# Varying a minibinder against an LTXXQ motif family protein

The target was an LTXXQ motif family protein from the Bacteroidota/Chlorobiota group.

Target sequence: MTTTIAIRTLVLAGIIAFGAAEMSAQQPVESRVRRVPVSQQHLQPTSVAPIAASAKSELKLTAQQSTKIAAMSNQVAALQAERTKLWSEYKAITARPDYSDDIAFAEAAPRMKRIVEINEQLAPIVARHKTEIATVLNPTQLSRVNTLAASAN

Starting minibinder sequence: MTASEYFKEHTKNKAERLKYYKEMKKIFQQPLDELDEDEDEDDEDAIKMRRMLKTVNKYLKEAEEEDDE

A model of the two together, with the target as the first chain:
């Protein structure tokens, strides 16, 4: 009993310490393992190119910038939107009062499978976008896009 | 329609069912392994994923015990 209580207390204190230790390295380096809620792990990786594309007038993108950002957005926008919709559907299914193991397996599981497939497709593209967007947008535009992305969630 | 009936209608043979169940097991097990000690009883999504794994393991075992078709 005492050992079990101490383990749970340590885990909670560890979560709080991670939040308080944001001054230096906020996440483990060795294993890309993230201490995030399970739900948030399924909505990463994400490119901000669609946000930049939809905000082109606000960002005052040049024609050349607009063309490049639109091309990048086209690579990810449909997949990212599909993932968001699938996650919303998954959460709604698992929240149903009649949720059962049969419903979980027949309806929830296929949606999670597709989300994981989308994440695997997005990973190399999003990694390239993180570098490419910085070469297309100036620092002011890039800062504004990141602000818009943060407010979107 | 039960989950078992659904998958039998959407797979052609035992091998396809086994492949599907093994993939589902991997999909739901991986996020739980990343929780490190898998000791967040209050994470509602993790609880539901553990229940999903039990169902998948049940169907995987049943399919593995089927004789050849």
């Amino acid at each position: 009993m005492t050992t079990t209580i101490a383990i749970r207390t340590l885990v909670l204190a560890g979560i709080i310490a991670f939040g308080a230790a944001e001054m230096s390295a906020q996440q483990p380096v060795e294993s890309r393992v993230r201490r995030v809620p399970v739900s948030q792990q399924h909505l990463q990786p994400t490119s901000v190119a669609p946000i930049a594309a939809s905000a082109k007038s606000e960002l005052k993108l040049t024609a050349q910038q607009s063309t490049k950002i639109a091309a990048m957005s086209n690579q990810v926008a449909a997949l990212q939107a599909e993932r968001t919709k699938l996650w919303s559907e998954y959460k709604a299914i698992t929240a149903r009062p009649d949720y059962s193991d049969d419903i979980a397996f027949a309806e929830a599981a296929p949606r999670m499978k597709r989300i994981v497939e989308i994440n695997e497709q997005l990973a190399p593209i999003v990694a390239r976008h993180k570098t490419e967007i910085a070469t297309v947008l100036n620092p002011t535009q890039l800062s504004r896009v990141n602000t818009l992305a943060a407010s979107a969630n | 329609m039960t989950a078992s009936e659904y998958f039998k209608e959407h797979t052609k043979n035992k091998a396809e069912r086994l492949k599907y169940y093994k993939e589902m097991k991997k999909i739901f097990q991986q996020p739980l392994d990343e929780l490190d000690e898998d000791e967040d009883e209050d994470d509602e999504d993790a609880i539901k994923m553990r229940r999903m794994l039990k169902t998948v393991n049940k169907y995987l075992k049943e399919a593995e015990e089927e004789d050849d078709e």

All structures and outcomes here were computed predictions, and none was confirmed by experiment.

## Q30D/L35Y

In the binder's second helix, Gln30 had no consistent target contact, while Leu35 rested against target Val38. Replacing them with aspartate and tyrosine left predicted binding about the same, and the starting design remained the parent. The binder shifted, but Tyr35 still met Val38, suggesting that a ring could stand in for leucine.

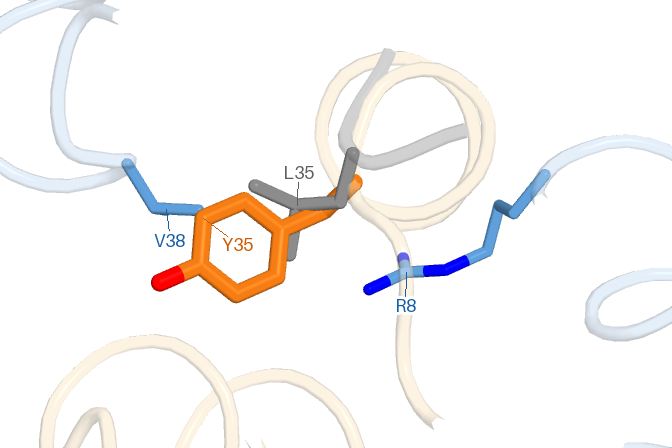
L35Y near target Arg8 and Val38, with the parent superimposed on the variant, the old side chain gray, the new one orange and target residues blue. Dashes in these pictures mark polar contacts in a single prediction; the text follows the consensus of the predictions, so the two can differ.

## F7L/M49D

Binder Phe7 touched target Phe105, and binder Met49 lay against target Val38 and His42. The pair of substitutions was predicted to impair binding. The variant could not be placed reliably, so its contacts were unknown. Putting a charge beside Val38 may have been costly, though the loss of the Phe7 ring could also have mattered.

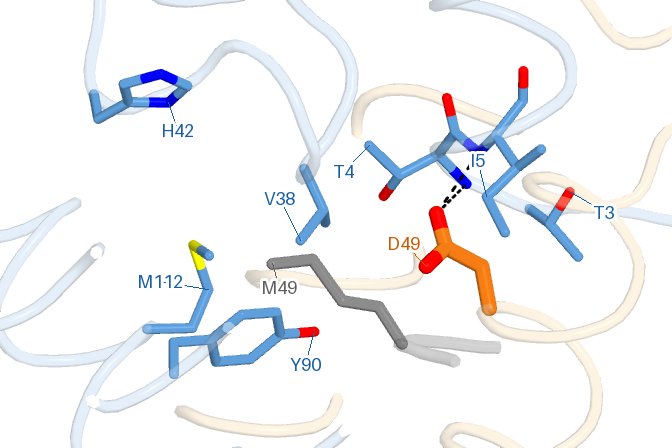
M49D with target residues including Val38, His42, Tyr90 and Met112.

## A3N/I27M

Ala3 of the binder sat against target Asp102 and Phe105, while its Ile27 contacted target Met112, Lys113 and Val116. Predicted binding fell, and no dependable arrangement emerged. Asparagine may have crowded a small site, or flexible methionine may have fitted less well than branched isoleucine.

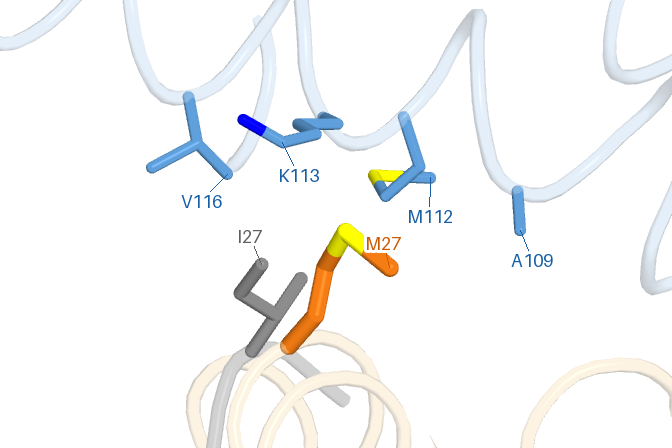
I27M among target Ala109, Met112, Lys113 and Val116.

## A46P/V56W

In the binder's third helix, Ala46 grazed target Val38 and Val56 leaned on target Phe105. This variant was predicted to bind less well than the parent, and its position was uncertain. Either substitution could have been responsible, since proline tends to disrupt helices and tryptophan needs much more room than valine.

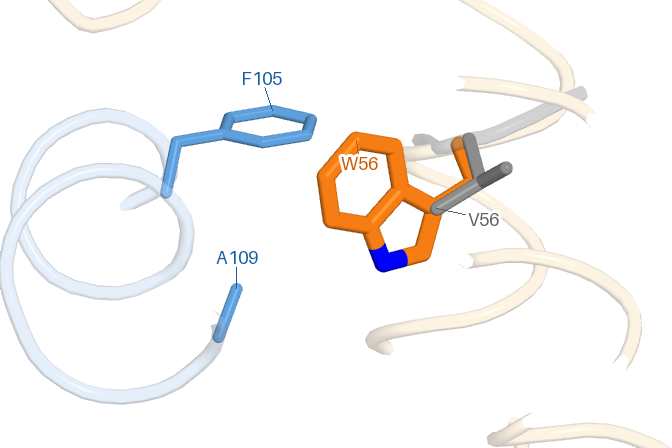
V56W beside target Phe105 and Ala109.

## E23Q/D43E

Binder Glu23 formed a salt bridge with target Lys113 but also lay near the negative charge of target Glu117. Asp43, in a binder loop, brushed target Pro37 and Val38. Together the substitutions were predicted to impair binding. No reliable complex was available to explain why, but losing the salt bridge may have outweighed any relief from repulsion.

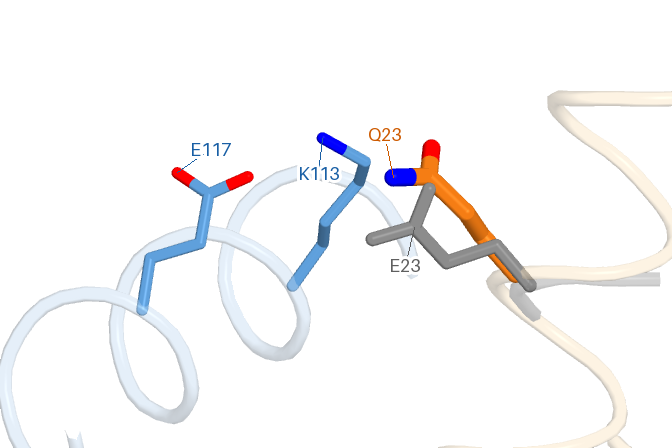
E23Q near target Lys113 and Glu117, with the variant superimposed on the parent.

## Y21F/E41K

The binder's Tyr21 touched target Phe105, whereas its loop residue Glu41 had no lasting partner on the target. Predicted binding was essentially unchanged, and neither substitution was kept. Phe21 preserved the contact with Phe105, which suggested that the tyrosine hydroxyl contributed little.

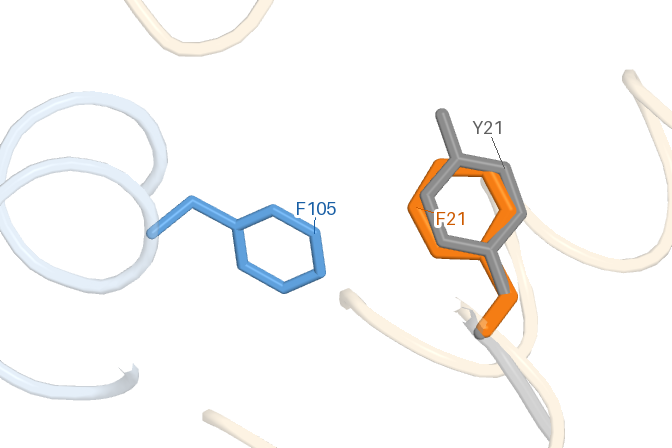
Y21F beside target Phe105, with the parent overlaid on the variant.

## L35F/K48F

Phenylalanine replaced both binder Leu35, next to target Val38, and binder Lys48, which hydrogen-bonded to the side chain and backbone of target Thr94. The variant was predicted to improve binding greatly and became the parent.

The binder shifted, with Phe48 lying against target Tyr90, Thr94, Ala104 and Ala108, and Phe35 meeting target Pro37 and Val38. A patch built from an aromatic ring and small side chains plausibly suited phenylalanine better than charged lysine, although neither substitution was tested alone.

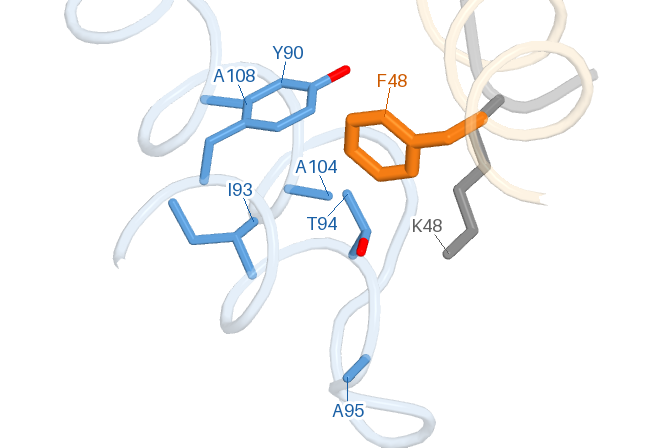
K48F among target residues including Tyr90, Thr94, Ala104 and Ala108.

## D45W

Binder Asp45 contacted target Val38 and Trp87 and made a salt bridge with target Lys91. Tryptophan here was predicted to impair binding severely. Trp45 touched target Val38 and Met112, but the salt bridge disappeared and the binder moved, separating its Ile27 from Met112. Both lost charge and added bulk probably contributed.

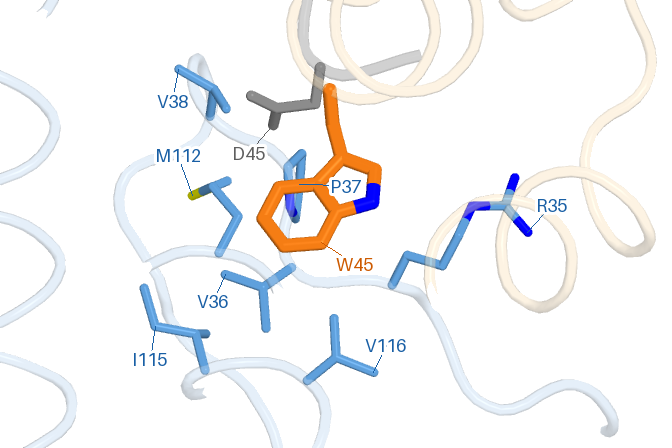
D45W near target Val38, Met112 and Val116, with the parent overlaid on the variant.

## F28I

The ring of binder Phe28 reached target Phe105 and Met112. Exchanging it for isoleucine sharply weakened predicted binding. Ile28 made no persistent target contact, and the displaced binder lost contacts from its Ile27, Pro31 and Phe35 as well. Hydrophobicity alone was apparently insufficient without the ring's reach and shape.

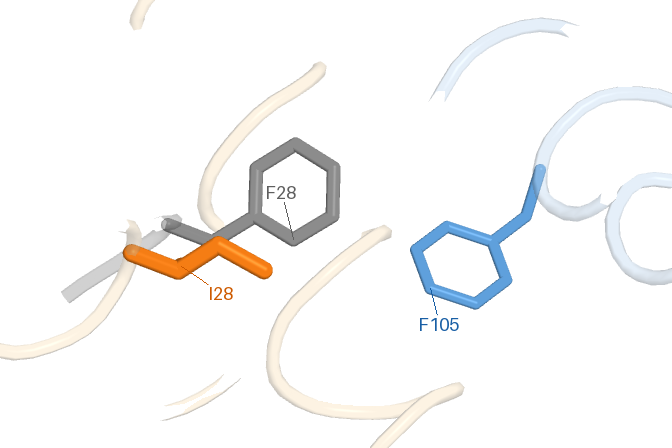
F28I and target Phe105, with the parent superimposed on the variant.

## M24I

Met24, in the binder's second helix, lay against target Phe105 and Ala109. Isoleucine was predicted to improve binding, and this variant became the parent. Ile24 kept both contacts and added target Lys113, while binder Phe28 gained target Tyr90 and Ala109. The less flexible, branched side chain may have seated this stretch of helix more snugly.

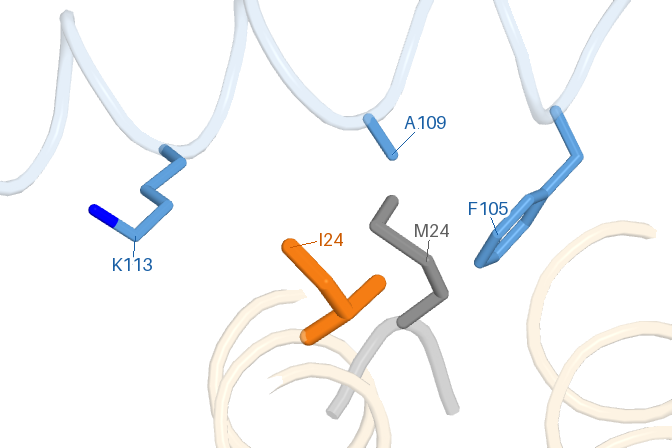
M24I with target Phe105, Ala109 and Lys113.

## F48M/R51H

Binder Phe48 occupied the patch formed by target Tyr90, Thr94, Ala104 and Ala108, and binder Arg51 made a salt bridge with target Asp101. A large loss of predicted binding followed, with no trustworthy placement. Methionine lacks a broad ring, and histidine is shorter than arginine and usually neutral, so both interactions may have suffered.

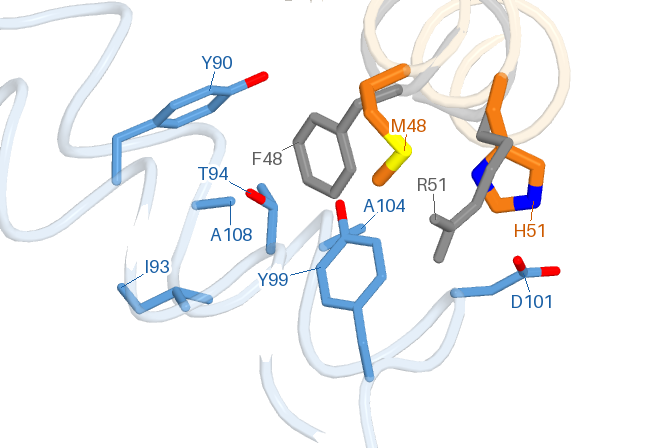
F48M/R51H with target residues including Tyr90, Thr94, Asp101, Ala104 and Ala108.

## I24L/K58S

The parent's Ile24 touched target Phe105, Ala109 and Lys113, and its Lys58 paired with target Asp102. These substitutions were predicted to impair binding strongly. In the shifted complex, Leu24 retained only Phe105, and Ser58 had no stable target partner. Altered branching, the missing salt bridge or both could account for the decline.

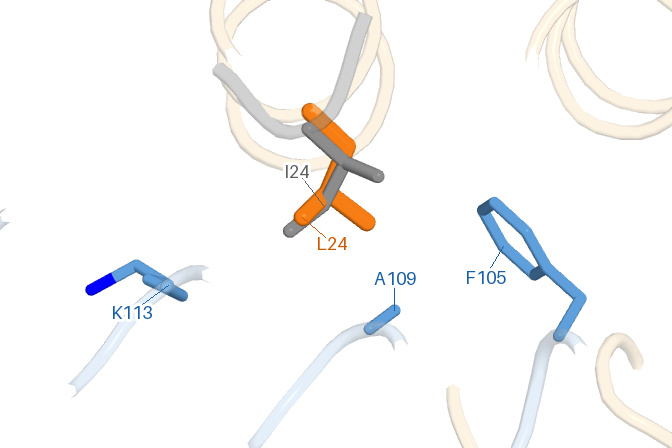
I24L alongside target Phe105, Ala109 and Lys113.

## F7Y/M52S

Binder Phe7 met target Phe105, while binder Met52 stretched across target Asp101, Ala104 and Phe105. Predicted binding deteriorated greatly, and the variant's contacts could not be assigned with confidence. Small, polar serine probably could not cover the surface that methionine had, though an effect of the new Tyr7 hydroxyl could not be excluded.

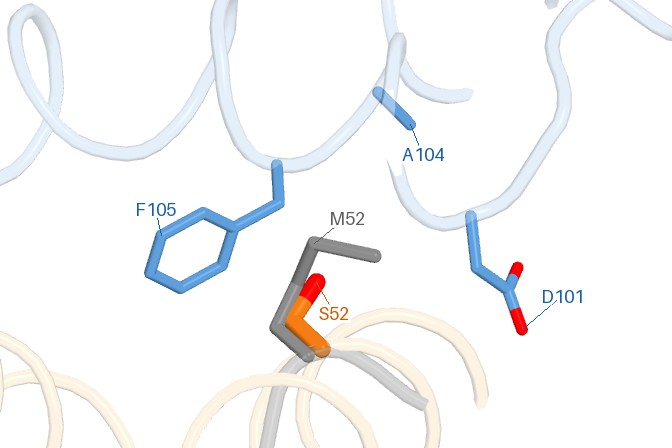
M52S near target Asp101, Ala104 and Phe105, with the variant overlaid on the parent.

## E34N/F35Y

In this parent, binder Glu34 only skimmed target Arg35, and binder Phe35 rested on that same arginine. The substitutions made little difference to predicted binding and were not carried forward. Asn34 hydrogen-bonded to target Gln41, and binder Tyr35 touched target Val38. The new hydrogen bond brought no clear net benefit, perhaps because it replaced bonds to water.

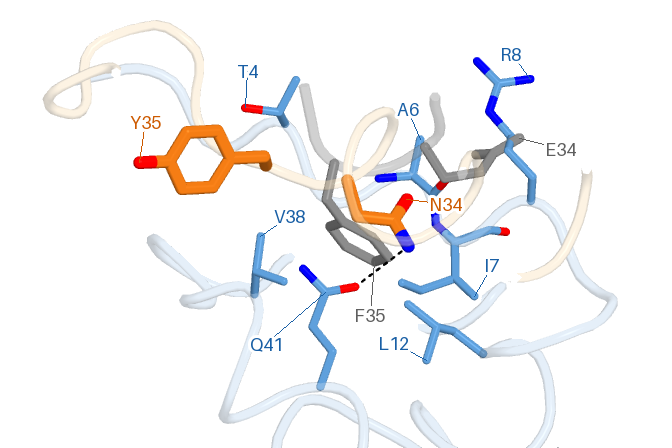
E34N/F35Y with target residues including Val38 and Gln41.

## E34Q/K58R

Glutamine replaced binder Glu34, at the edge of target Arg35, and arginine replaced binder Lys58, the salt-bridge partner of target Asp102. The combination was predicted to improve binding and became the parent.

Gln34 hydrogen-bonded to target Gln41, Arg58 kept the bridge to Asp102, and binder Glu23 regained its bridge to target Lys113. Asn34 had also reached Gln41 without an overall gain, so that bond alone seemed an incomplete explanation. Glutamine's length or arginine's broader charged group may have helped.

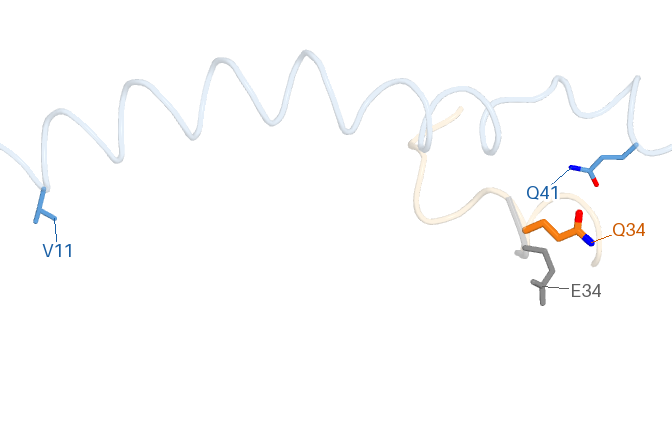
E34Q near target Val11 and Gln41.

## D45I

Binder Asp45 still touched target Val38 and paired with target Lys91. With isoleucine in its place, predicted binding dropped steeply. Ile45 contacted target Val38, Trp87, Tyr90 and Met112, but the binder shifted and its Ile24 and Ile27 lost some packing. As with tryptophan, new nonpolar contacts failed to compensate, suggesting that the salt bridge helped position the binder.

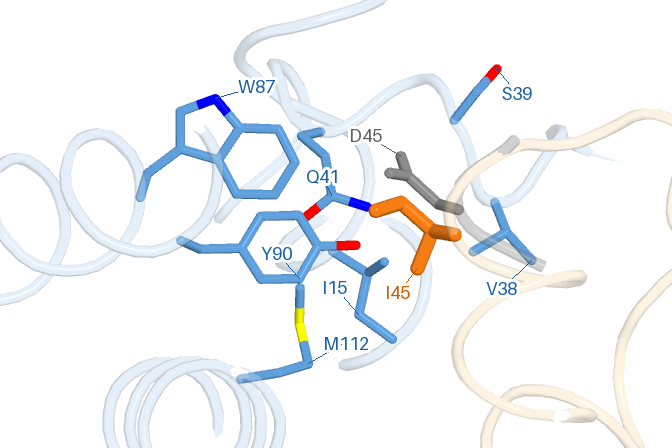
D45I near target Val38, Trp87, Tyr90 and Met112, with the parent superimposed on the variant.

## S4T/M49N

The binder's Ser4 had no regular target contact, and its Met49 lay against target Val38 and His42. Predicted binding held roughly steady, so the parent was retained. Thr4 remained unengaged, while Asn49 traded methionine's contacts for a hydrogen bond to target Tyr90. This tolerance of a neutral polar group hinted that F7L/M49D had suffered from the charge or from the change at position 7.

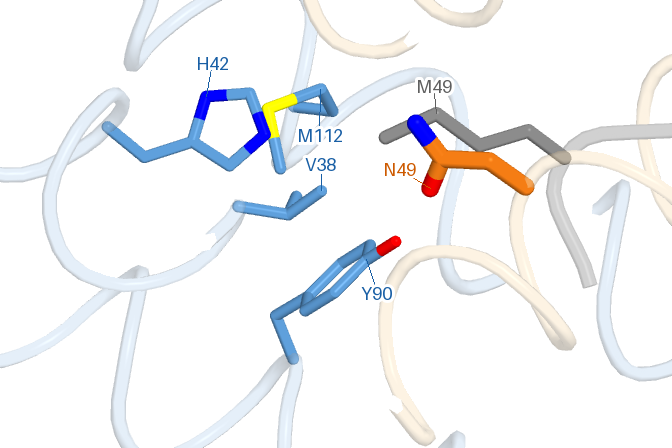
M49N among target Val38, His42, Tyr90 and Met112.

## P31W/V56A

Binder Pro31 sat against target His42, and binder Val56 against target Phe105. The variant was predicted to impair binding. Ala56 still reached Phe105, and Trp31 spread across target Ile15, Val38, Gln41, His42, Trp87 and Met112. However, the binder moved and its Glu23 lost the salt bridge to target Lys113. Accommodating the large ring may have cost more than it gained, and trimming Val56 may have added to the loss.

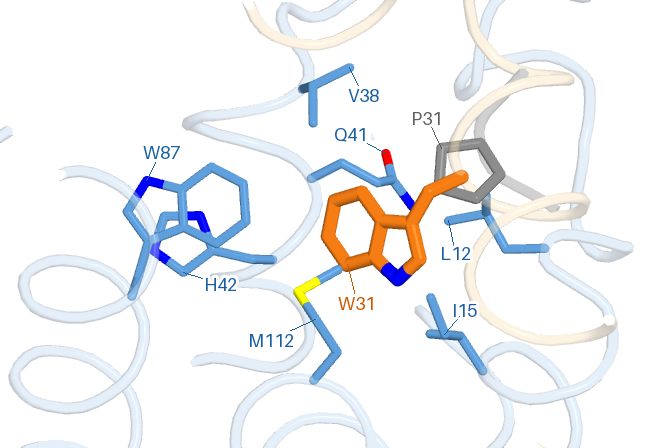
P31W near target Val38, Gln41, His42, Trp87 and Met112, with the parent overlaid on the variant.

## M52L

Met52 of the binder contacted target Ala104 and Phe105. Leucine was predicted to impair binding substantially, despite its similar size. Leu52 kept only Phe105, and contacts made by binder Tyr21, Glu23 and Phe28 were also lost. Methionine's longer, unbranched chain probably fitted this site in a way leucine could not, consistent with the earlier variant containing serine.

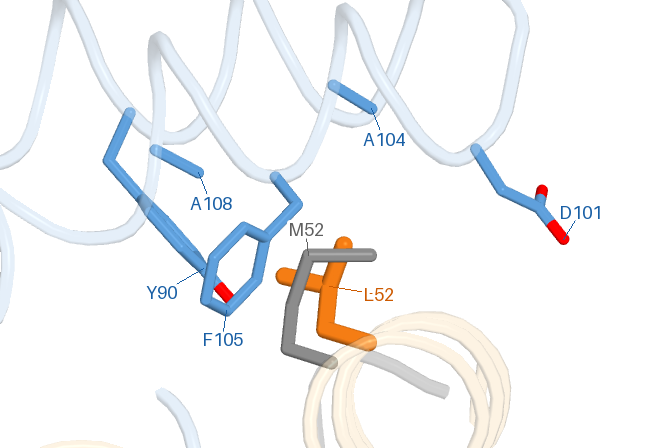
M52L with target Tyr90, Asp101, Ala104, Phe105 and Ala108.

## The final design: M24I/E34Q/L35F/K48F/K58R

The best design was the parent established by E34Q/K58R, which also carried L35F/K48F and M24I. It was predicted to bind far better than the starting design, and its interface was modelled with confidence.

Final sequence: MTASEYFKEHTKNKAERLKYYKEIKKIFQQPLDQFDEDEDEDDEDAIFMRRMLKTVNRYLKEAEEEDDE

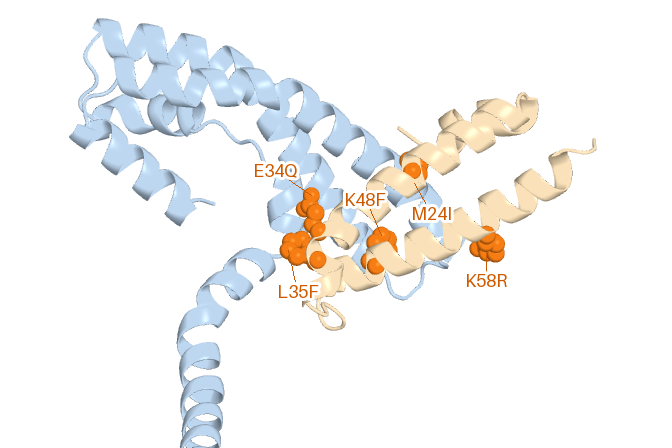
The whole final complex, with the target pale blue, the binder pale orange and side chains that differ from the start shown as orange spheres.

## What this target wants from a binder

The predictions favored a closely fitted nonpolar core on the binder's second and third helices. Single substitutions gave the clearest evidence: isoleucine at binder position 24 against target Phe105, Ala109 and Lys113; phenylalanine at 28 against target Tyr90, Ala109 and Met112; and methionine at 52 against target Ala104 and Phe105. Paired substitutions supported binder Phe48 on the target's Tyr90 patch and binder Phe35 near target Val38, and more tentatively argued for keeping binder Ile27 and Val56.

Around that core, the predictions favored complementary charges, most clearly binder Asp45 opposite target Lys91. The best design also paired its Glu23, Arg51 and Arg58 with target Lys113, Asp101 and Asp102, respectively, and offered the neutral amide of its Gln34 to target Gln41.

The changes to avoid, by these predictions, were trading binder Asp45 for a hydrophobic residue, shortening core side chains and assuming that similar nonpolar residues were interchangeable. Every variant that introduced tryptophan also fared worse. Extra contacts at one position often came with losses elsewhere, so the fit of the whole interface was the better guide to predicted binding.